# Designing an antibody Fv against an archaeal MoaD/ThiS family protein

The target is a MoaD/ThiS family protein from Archaea: MHIEVLCFGPLAEALGWRNRQVILPDAARIIDLVSQLGIEVWNTAGLAFAINGEMATSDSILTEGMEVALLPPLSGG

The starting Fv, numbered sequentially along each chain: VH: QVQLQQSGPGLVKPSQTLSLTCAISGDSVTSSSSLWNWIRQSPSRGLEWLGRILLILRVYNDYALSVKSRITINPDTSKNQFSLQLNSVTPEDTAVYYCARRRMGPGKGFDIWGQGTLVTVSS VL: DIQMTQSPSSLSASVGDRVTITCRASQTISSYLAWYQQKPGKAPKLLIYAASTLQSGVPSRFSGSGSGTDFTLTISSLQPEDFATYYCQQESSGYTFGQGTKVEIK

All structures and outcomes are computed rather than measured, with each effect judged by comparing predicted interfaces.

## L:Y32L/L:E91D

On the light chain (L:; H: marks the heavy chain, and target residues have no prefix), L:Tyr32 in CDR-L1 rests against Gln21, while the backbone of L:Glu91 in CDR-L3 hydrogen-bonds to Asn19. With both changes, computed binding goes down.

Both contacts survive, but L:Asp91 sits near Glu4, so repulsion between the acids may contribute. The starting design remains the running best.

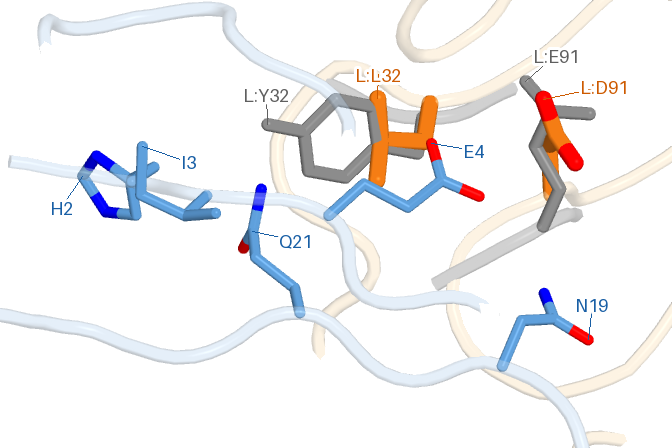
L:Y32L/L:E91D near Glu4, Asn19 and Gln21, with old side chains gray, new ones orange and target residues blue. Here and below, any dashes link polar atoms that lie close in one sampled model; the text counts only contacts that most of the models share.

## H:S32I/H:Y60V

H:Ser32 in CDR-H1 hydrogen-bonds to the Gly53 backbone, and H:Tyr60 in CDR-H2 lies against Phe8, Leu71 and Pro72. The predicted loss is large.

No reliable pose emerges. Isoleucine lacks serine's hydroxyl, and valine probably cannot span the hydrophobic patch that the ring covers; either could be responsible.

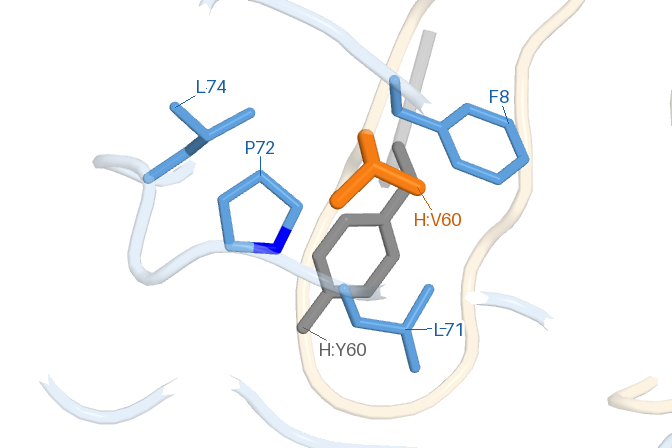
H:Y60V beside Phe8, Leu71, Pro72 and Leu74.

## H:S33Q/H:M104E/H:P106Y

H:Ser33 has no stable partner. In CDR-H3, H:Met104 contacts Leu6 and Gly53, and H:Pro106 contacts Glu4 and Gly65. The modelled interface deteriorates sharply.

The complex is too uncertain to read contacts from. One plausible cost is placing a charged glutamate against nonpolar Leu6, near acidic Glu67.

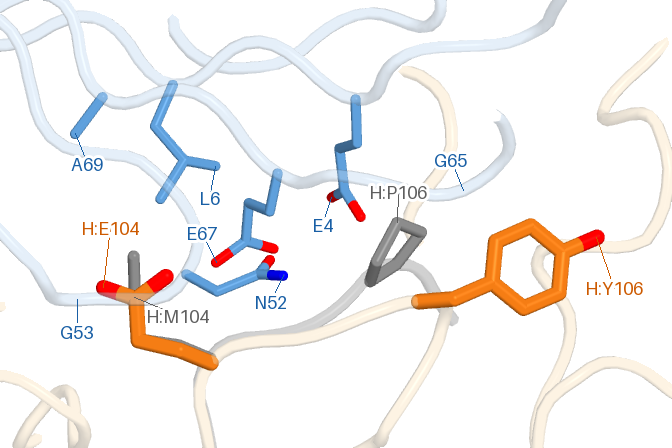
H:M104E/H:P106Y with Glu4, Leu6, Gly53, Gly65 and Glu67.

## H:L54I/H:R102Y

H:Leu54 in CDR-H2 touches Phe8, and H:Arg102 in CDR-H3 forms a salt bridge with Glu67. Computed binding drops steeply.

The Fv cannot be placed with confidence. Tyrosine cannot supply the bridge's positive charge, and β-branched isoleucine may fit Phe8 poorly, but their effects cannot be separated.

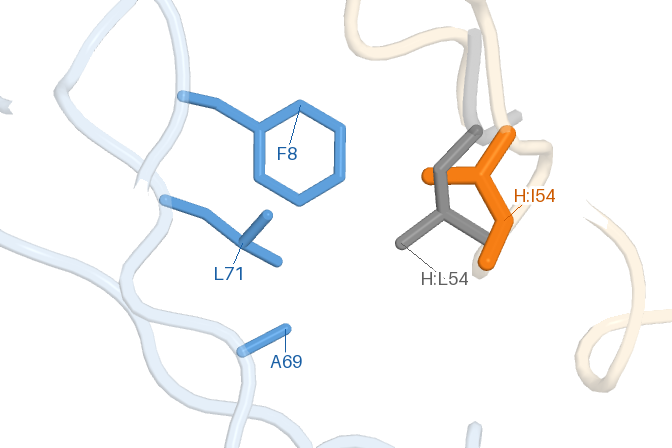
H:L54I next to Phe8, Ala69 and Leu71.

## H:R58W/L:Y32L

H:Arg58 in CDR-H2 hydrogen-bonds to the Pro72 backbone and leans on Leu74, while L:Tyr32 meets Gln21. The result is a predicted loss.

H:Trp58 keeps only the Leu74 contact, L:Leu32 still touches Gln21, and L:Glu91 now lies near the like-charged Glu67. The bulky indole may suit this site poorly, though the cause is uncertain.

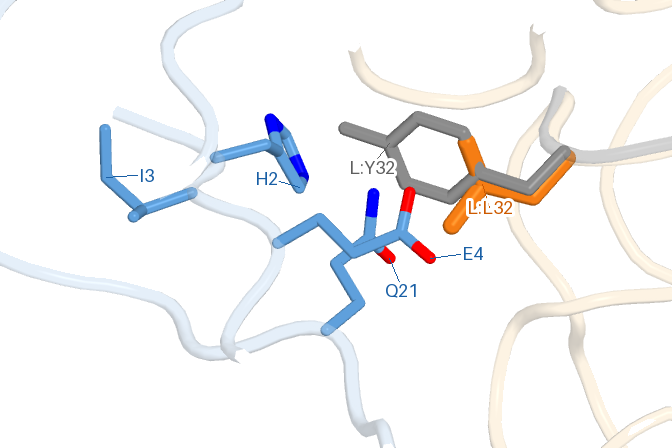
L:Y32L with His2, Ile3, Glu4 and Gln21.

## H:R58N/H:M104F/L:S93E

The running best is still the starting design, where H:Arg58 contacts Pro72 and Leu74, H:Met104 contacts Leu6 and Gly53, and L:Ser93 only grazes Asn19 and Arg20. Computed binding goes up, and this variant becomes the running best.

H:Phe104 keeps methionine's partners and adds Asn52, Glu67 and Ala69, while L:Glu93 forms a salt bridge with Arg20. H:Asn58 gives up the Pro72 bond but retains Leu74, which H:Tyr60 now also reaches. Broader packing and the new charge pair are both plausible sources of the gain.

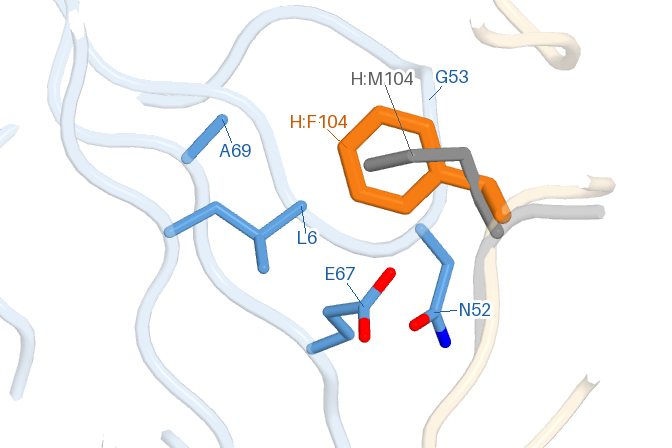
H:M104F among Leu6, Asn52, Gly53, Glu67 and Ala69.

## H:S32T/H:R52H/H:L54F

H:Ser32 bonds to Gly53. In CDR-H2, H:Arg52 hydrogen-bonds to the backbones of Cys7 and Arg18 and, like H:Leu54, presses on Phe8. A large predicted loss follows.

H:Thr32 preserves its bond and H:Phe54 adds Leu71, but H:His52 scarcely reaches Phe8 and makes neither backbone bond. Histidine is probably too short to replace arginine, and the larger ring at H:54 may disturb its neighbours.

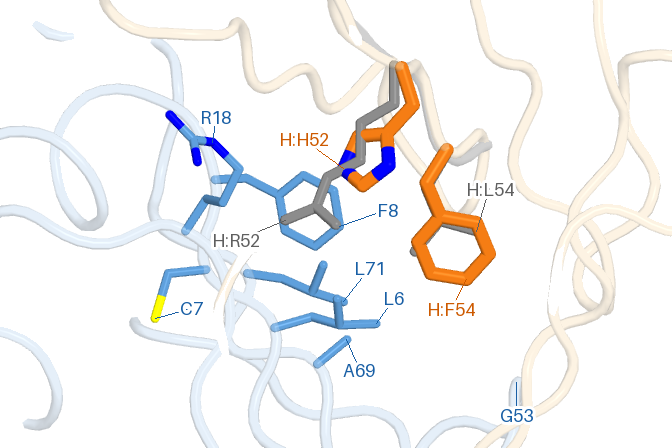
H:R52H/H:L54F around Cys7, Phe8, Arg18 and Leu71.

## H:Y60K/L:Y32R

H:Tyr60 covers Phe8, Leu71, Pro72 and Leu74. In the running best, L:Tyr32 touches Glu4 and Gln21 and hydrogen-bonds to the latter. The modelled interface deteriorates.

H:Lys60 keeps Phe8 and Leu71 and bonds to the Pro72 backbone, and L:Arg32 pairs with Glu4. However, Leu74 loses its contacts with H:60 and H:58, and Gln21 those with L:32. The new polar links apparently do not repay the lost packing.

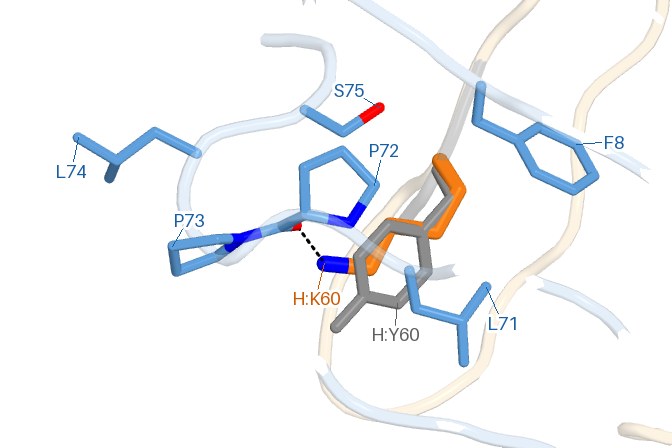
H:Y60K beside Phe8, Leu71, Pro72 and Leu74.

## H:N58Q/L:Y95H

H:Asn58 rests on Leu74, and L:Tyr95 in CDR-L3 only brushes Asn19. Computed binding goes down.

Both replacements keep those contacts, and L:Ser92 even gains a backbone hydrogen bond with Arg20. The contacts do not explain this loss.

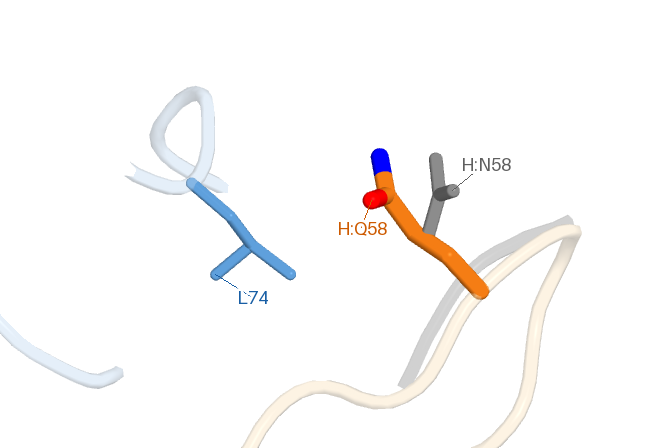
H:N58Q next to Leu74.

## H:Y60S/H:R102K/L:S92Q

H:Tyr60 spans the hydrophobic patch, H:Arg102 pairs with Glu67, and L:Ser92 lies loosely along Asn19 to Gln21. This variant brings a large predicted loss.

H:Ser60 retains only Phe8, H:Lys102 makes no salt bridge, and L:Gln92 stays peripheral. Both heavy-chain changes probably matter. Positive charge alone seems insufficient at H:102, where arginine offers greater reach and more hydrogen-bond donors.

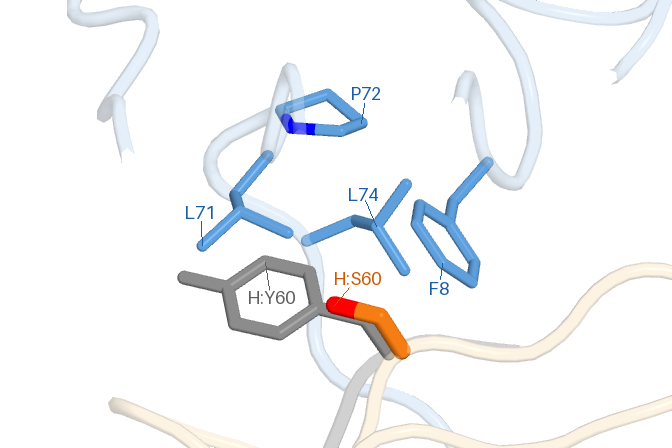
H:Y60S with Phe8, Leu71, Pro72 and Leu74.

## H:S32H/H:F104Y/L:E93D

H:Ser32 bonds to Gly53, H:Phe104 covers the surface around Leu6 and Ala69, and L:Glu93 both lies against and pairs with Arg20. The modelled interface deteriorates.

H:His32 touches Gly53 without the hydrogen bond, H:Tyr104 loses Ala69, and the shorter L:Asp93 keeps the salt bridge but not the packing. Several small imperfections may add up.

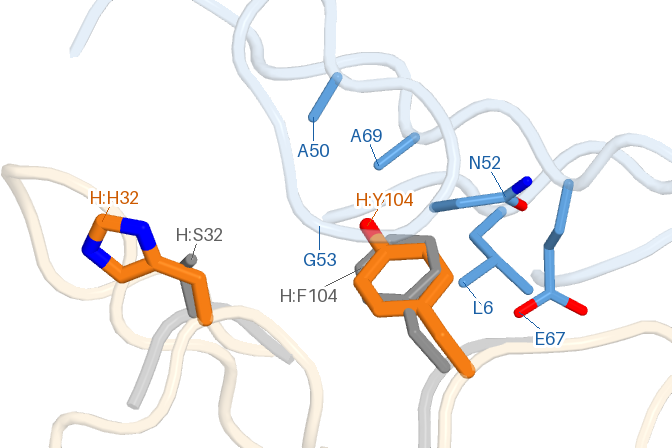
H:S32H/H:F104Y near Leu6, Asn52, Gly53, Glu67 and Ala69.

## H:R102E/L:S92A/L:G94R

H:Arg102 bridges to Glu67, L:Ser92 makes only glancing contacts, and the L:Gly94 backbone bonds to Asn19. Computed binding falls.

H:Glu102 has no stable partner, and L:Arg94 lies against the like-charged Arg18. Although L:Ala92 gains backbone bonds with Arg18 and Asn19, H:Arg52 loses its own, and H:Trp49 leaves Arg18. Mismatched charges at both sites probably unsettle the pose.

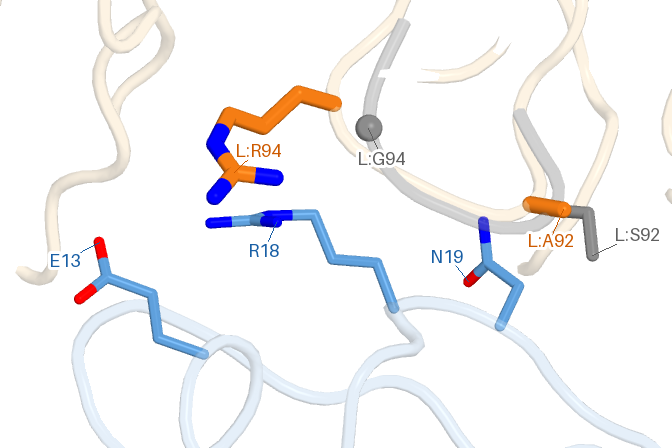
L:S92A/L:G94R near Glu13, Arg18 and Asn19, with the old binder laid onto the new pose.

## H:S33H/H:L57R

H:Ser33 in CDR-H1 hardly reaches Gly53, and H:Leu57 in CDR-H2 sits on Met55. The modelled interface improves, and both changes join the running best.

H:His33 lies against Gly53 and Glu54, hydrogen-bonding to Glu54 and the Asn52 backbone. H:Arg57 maintains the Met55 contact. Histidine's reach into this polar loop is the likelier explanation, though neither change is tested alone.

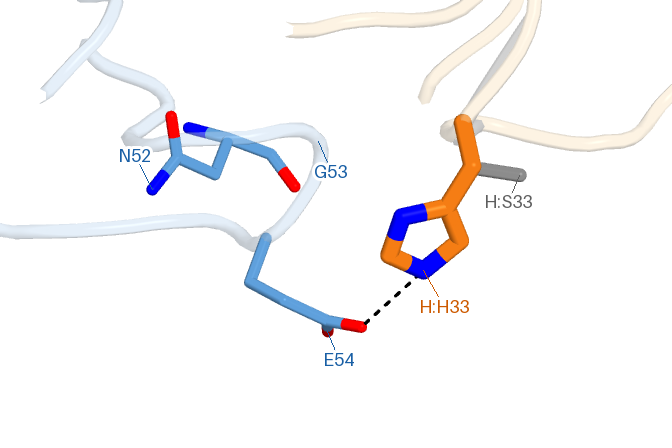
H:S33H beside Asn52, Gly53 and Glu54.

## H:R57G/H:F104M/L:G94D

H:Arg57 touches Met55, H:Phe104 contacts Leu6, Asn52, Gly53 and Glu67, and L:Gly94 bonds to Asn19. Computed binding is essentially unchanged, so the running best stands.

H:Gly57 loses Met55 and H:Met104 loses Glu67, whereas L:Asp94 adds hydrogen bonds to the backbones of Arg18 and Asn19. These gains and losses may cancel.

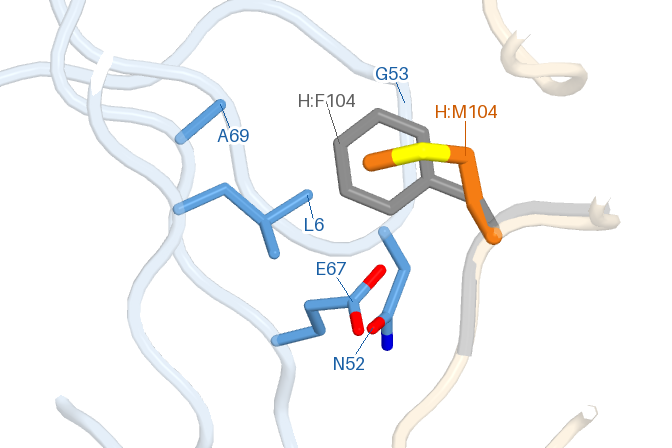
H:F104M among Leu6, Asn52, Gly53 and Glu67.

## H:I56F/H:N61Q/L:S30K

In CDR-H2, H:Ile56 rests on Glu54 and Met55, and H:Asn61 shares a backbone hydrogen bond with Gly9. L:Ser30 in CDR-L1 skims Gln21. The outcome is a predicted loss.

H:Phe56 adds Ala50 and Leu71, H:Gln61 keeps its bond, and L:Lys30 pairs with Glu64. H:Tyr60 loses Leu74, perhaps through crowding by the new ring, but the contacts give no clear explanation.

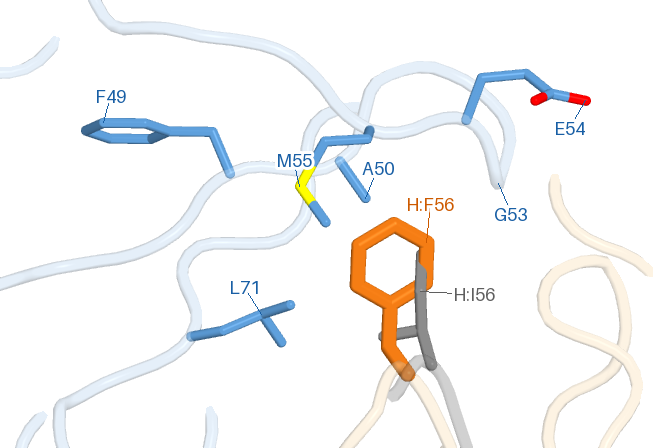
H:I56F with Ala50, Glu54, Met55 and Leu71.

## H:P106A/L:Y32L

H:Pro106 now contacts Glu4, Gly65, Met66 and Glu67, while L:Tyr32 touches Glu4 and bonds to Gln21. Computed binding goes up, and both changes are kept.

H:Ala106 only grazes proline's partners, and L:Leu32 simply rests on Gln21. Elsewhere, H:Phe104 gains Ala50 and L:Tyr95 settles on Asn19, while H:His33 loses its Asn52 bond and H:Ile56 leaves Glu54. Smaller side chains may let neighbouring residues seat better. Since L:Y32L also appears in two losing variants, it cannot be called beneficial by itself.

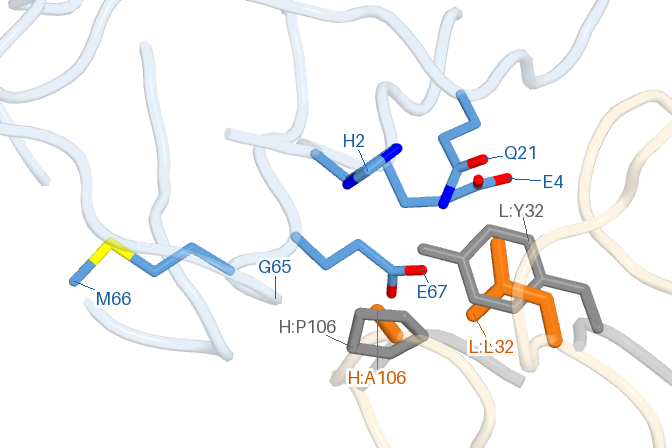
H:P106A/L:Y32L near Glu4, Gln21, Gly65, Met66 and Glu67.

## H:S33H/H:L57R/H:R58N/H:M104F/H:P106A/L:Y32L/L:S93E

The overall best carries these changes and shows a large predicted gain over the start: VH: QVQLQQSGPGLVKPSQTLSLTCAISGDSVTSSHSLWNWIRQSPSRGLEWLGRILLIRNVYNDYALSVKSRITINPDTSKNQFSLQLNSVTPEDTAVYYCARRRFGAGKGFDIWGQGTLVTVSS VL: DIQMTQSPSSLSASVGDRVTITCRASQTISSLLAWYQQKPGKAPKLLIYAASTLQSGVPSRFSGSGSGTDFTLTISSLQPEDFATYYCQQESEGYTFGQGTKVEIK

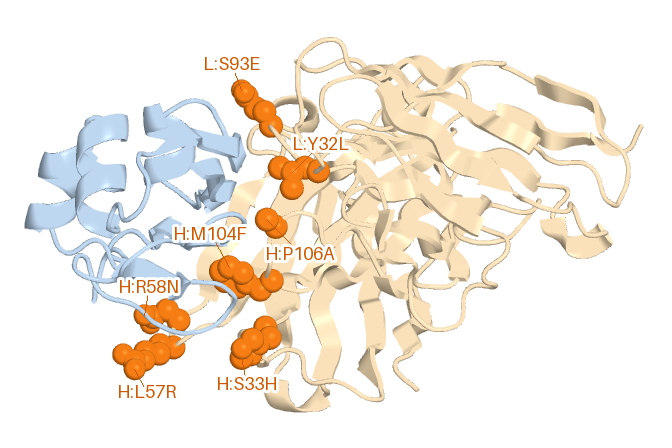
The final complex, with the target pale blue, the binder pale orange and side chains that differ from the start as orange spheres.

## What this target wants from a binder

Every variant combines changes, so preferences at single positions remain inferences.

The predictions favor aromatic rings on two largely nonpolar surfaces: H:Tyr60 across Phe8, Leu71, Pro72 and Leu74, and H:Phe104 around Leu6, Ala50 and Ala69, where methionine can also serve. H:Leu35 and H:Leu54 complete the packing around Phe8.

They also favor two arginines, H:Arg52 for the Cys7 and Arg18 backbones and H:Arg102 for Glu67. The hydrogen-bonding side chains of H:Ser32 and H:His33 suit the loop at Gly53 and Glu54. CDR-L3 holds Asn19 and Gln21 through its backbone, while L:Glu93 supplies an acid for Arg20. Smaller side chains are accommodated at H:58, H:106 and L:32.

Predicted losses accompany removing the ring at H:60, replacing H:Ser32, H:Leu54 or either of those arginines, and placing like charges beside Glu4, Arg18 or Glu67. Extra contacts alone do not ensure a predicted gain; the favored variants keep the central packing and polar anchors in place.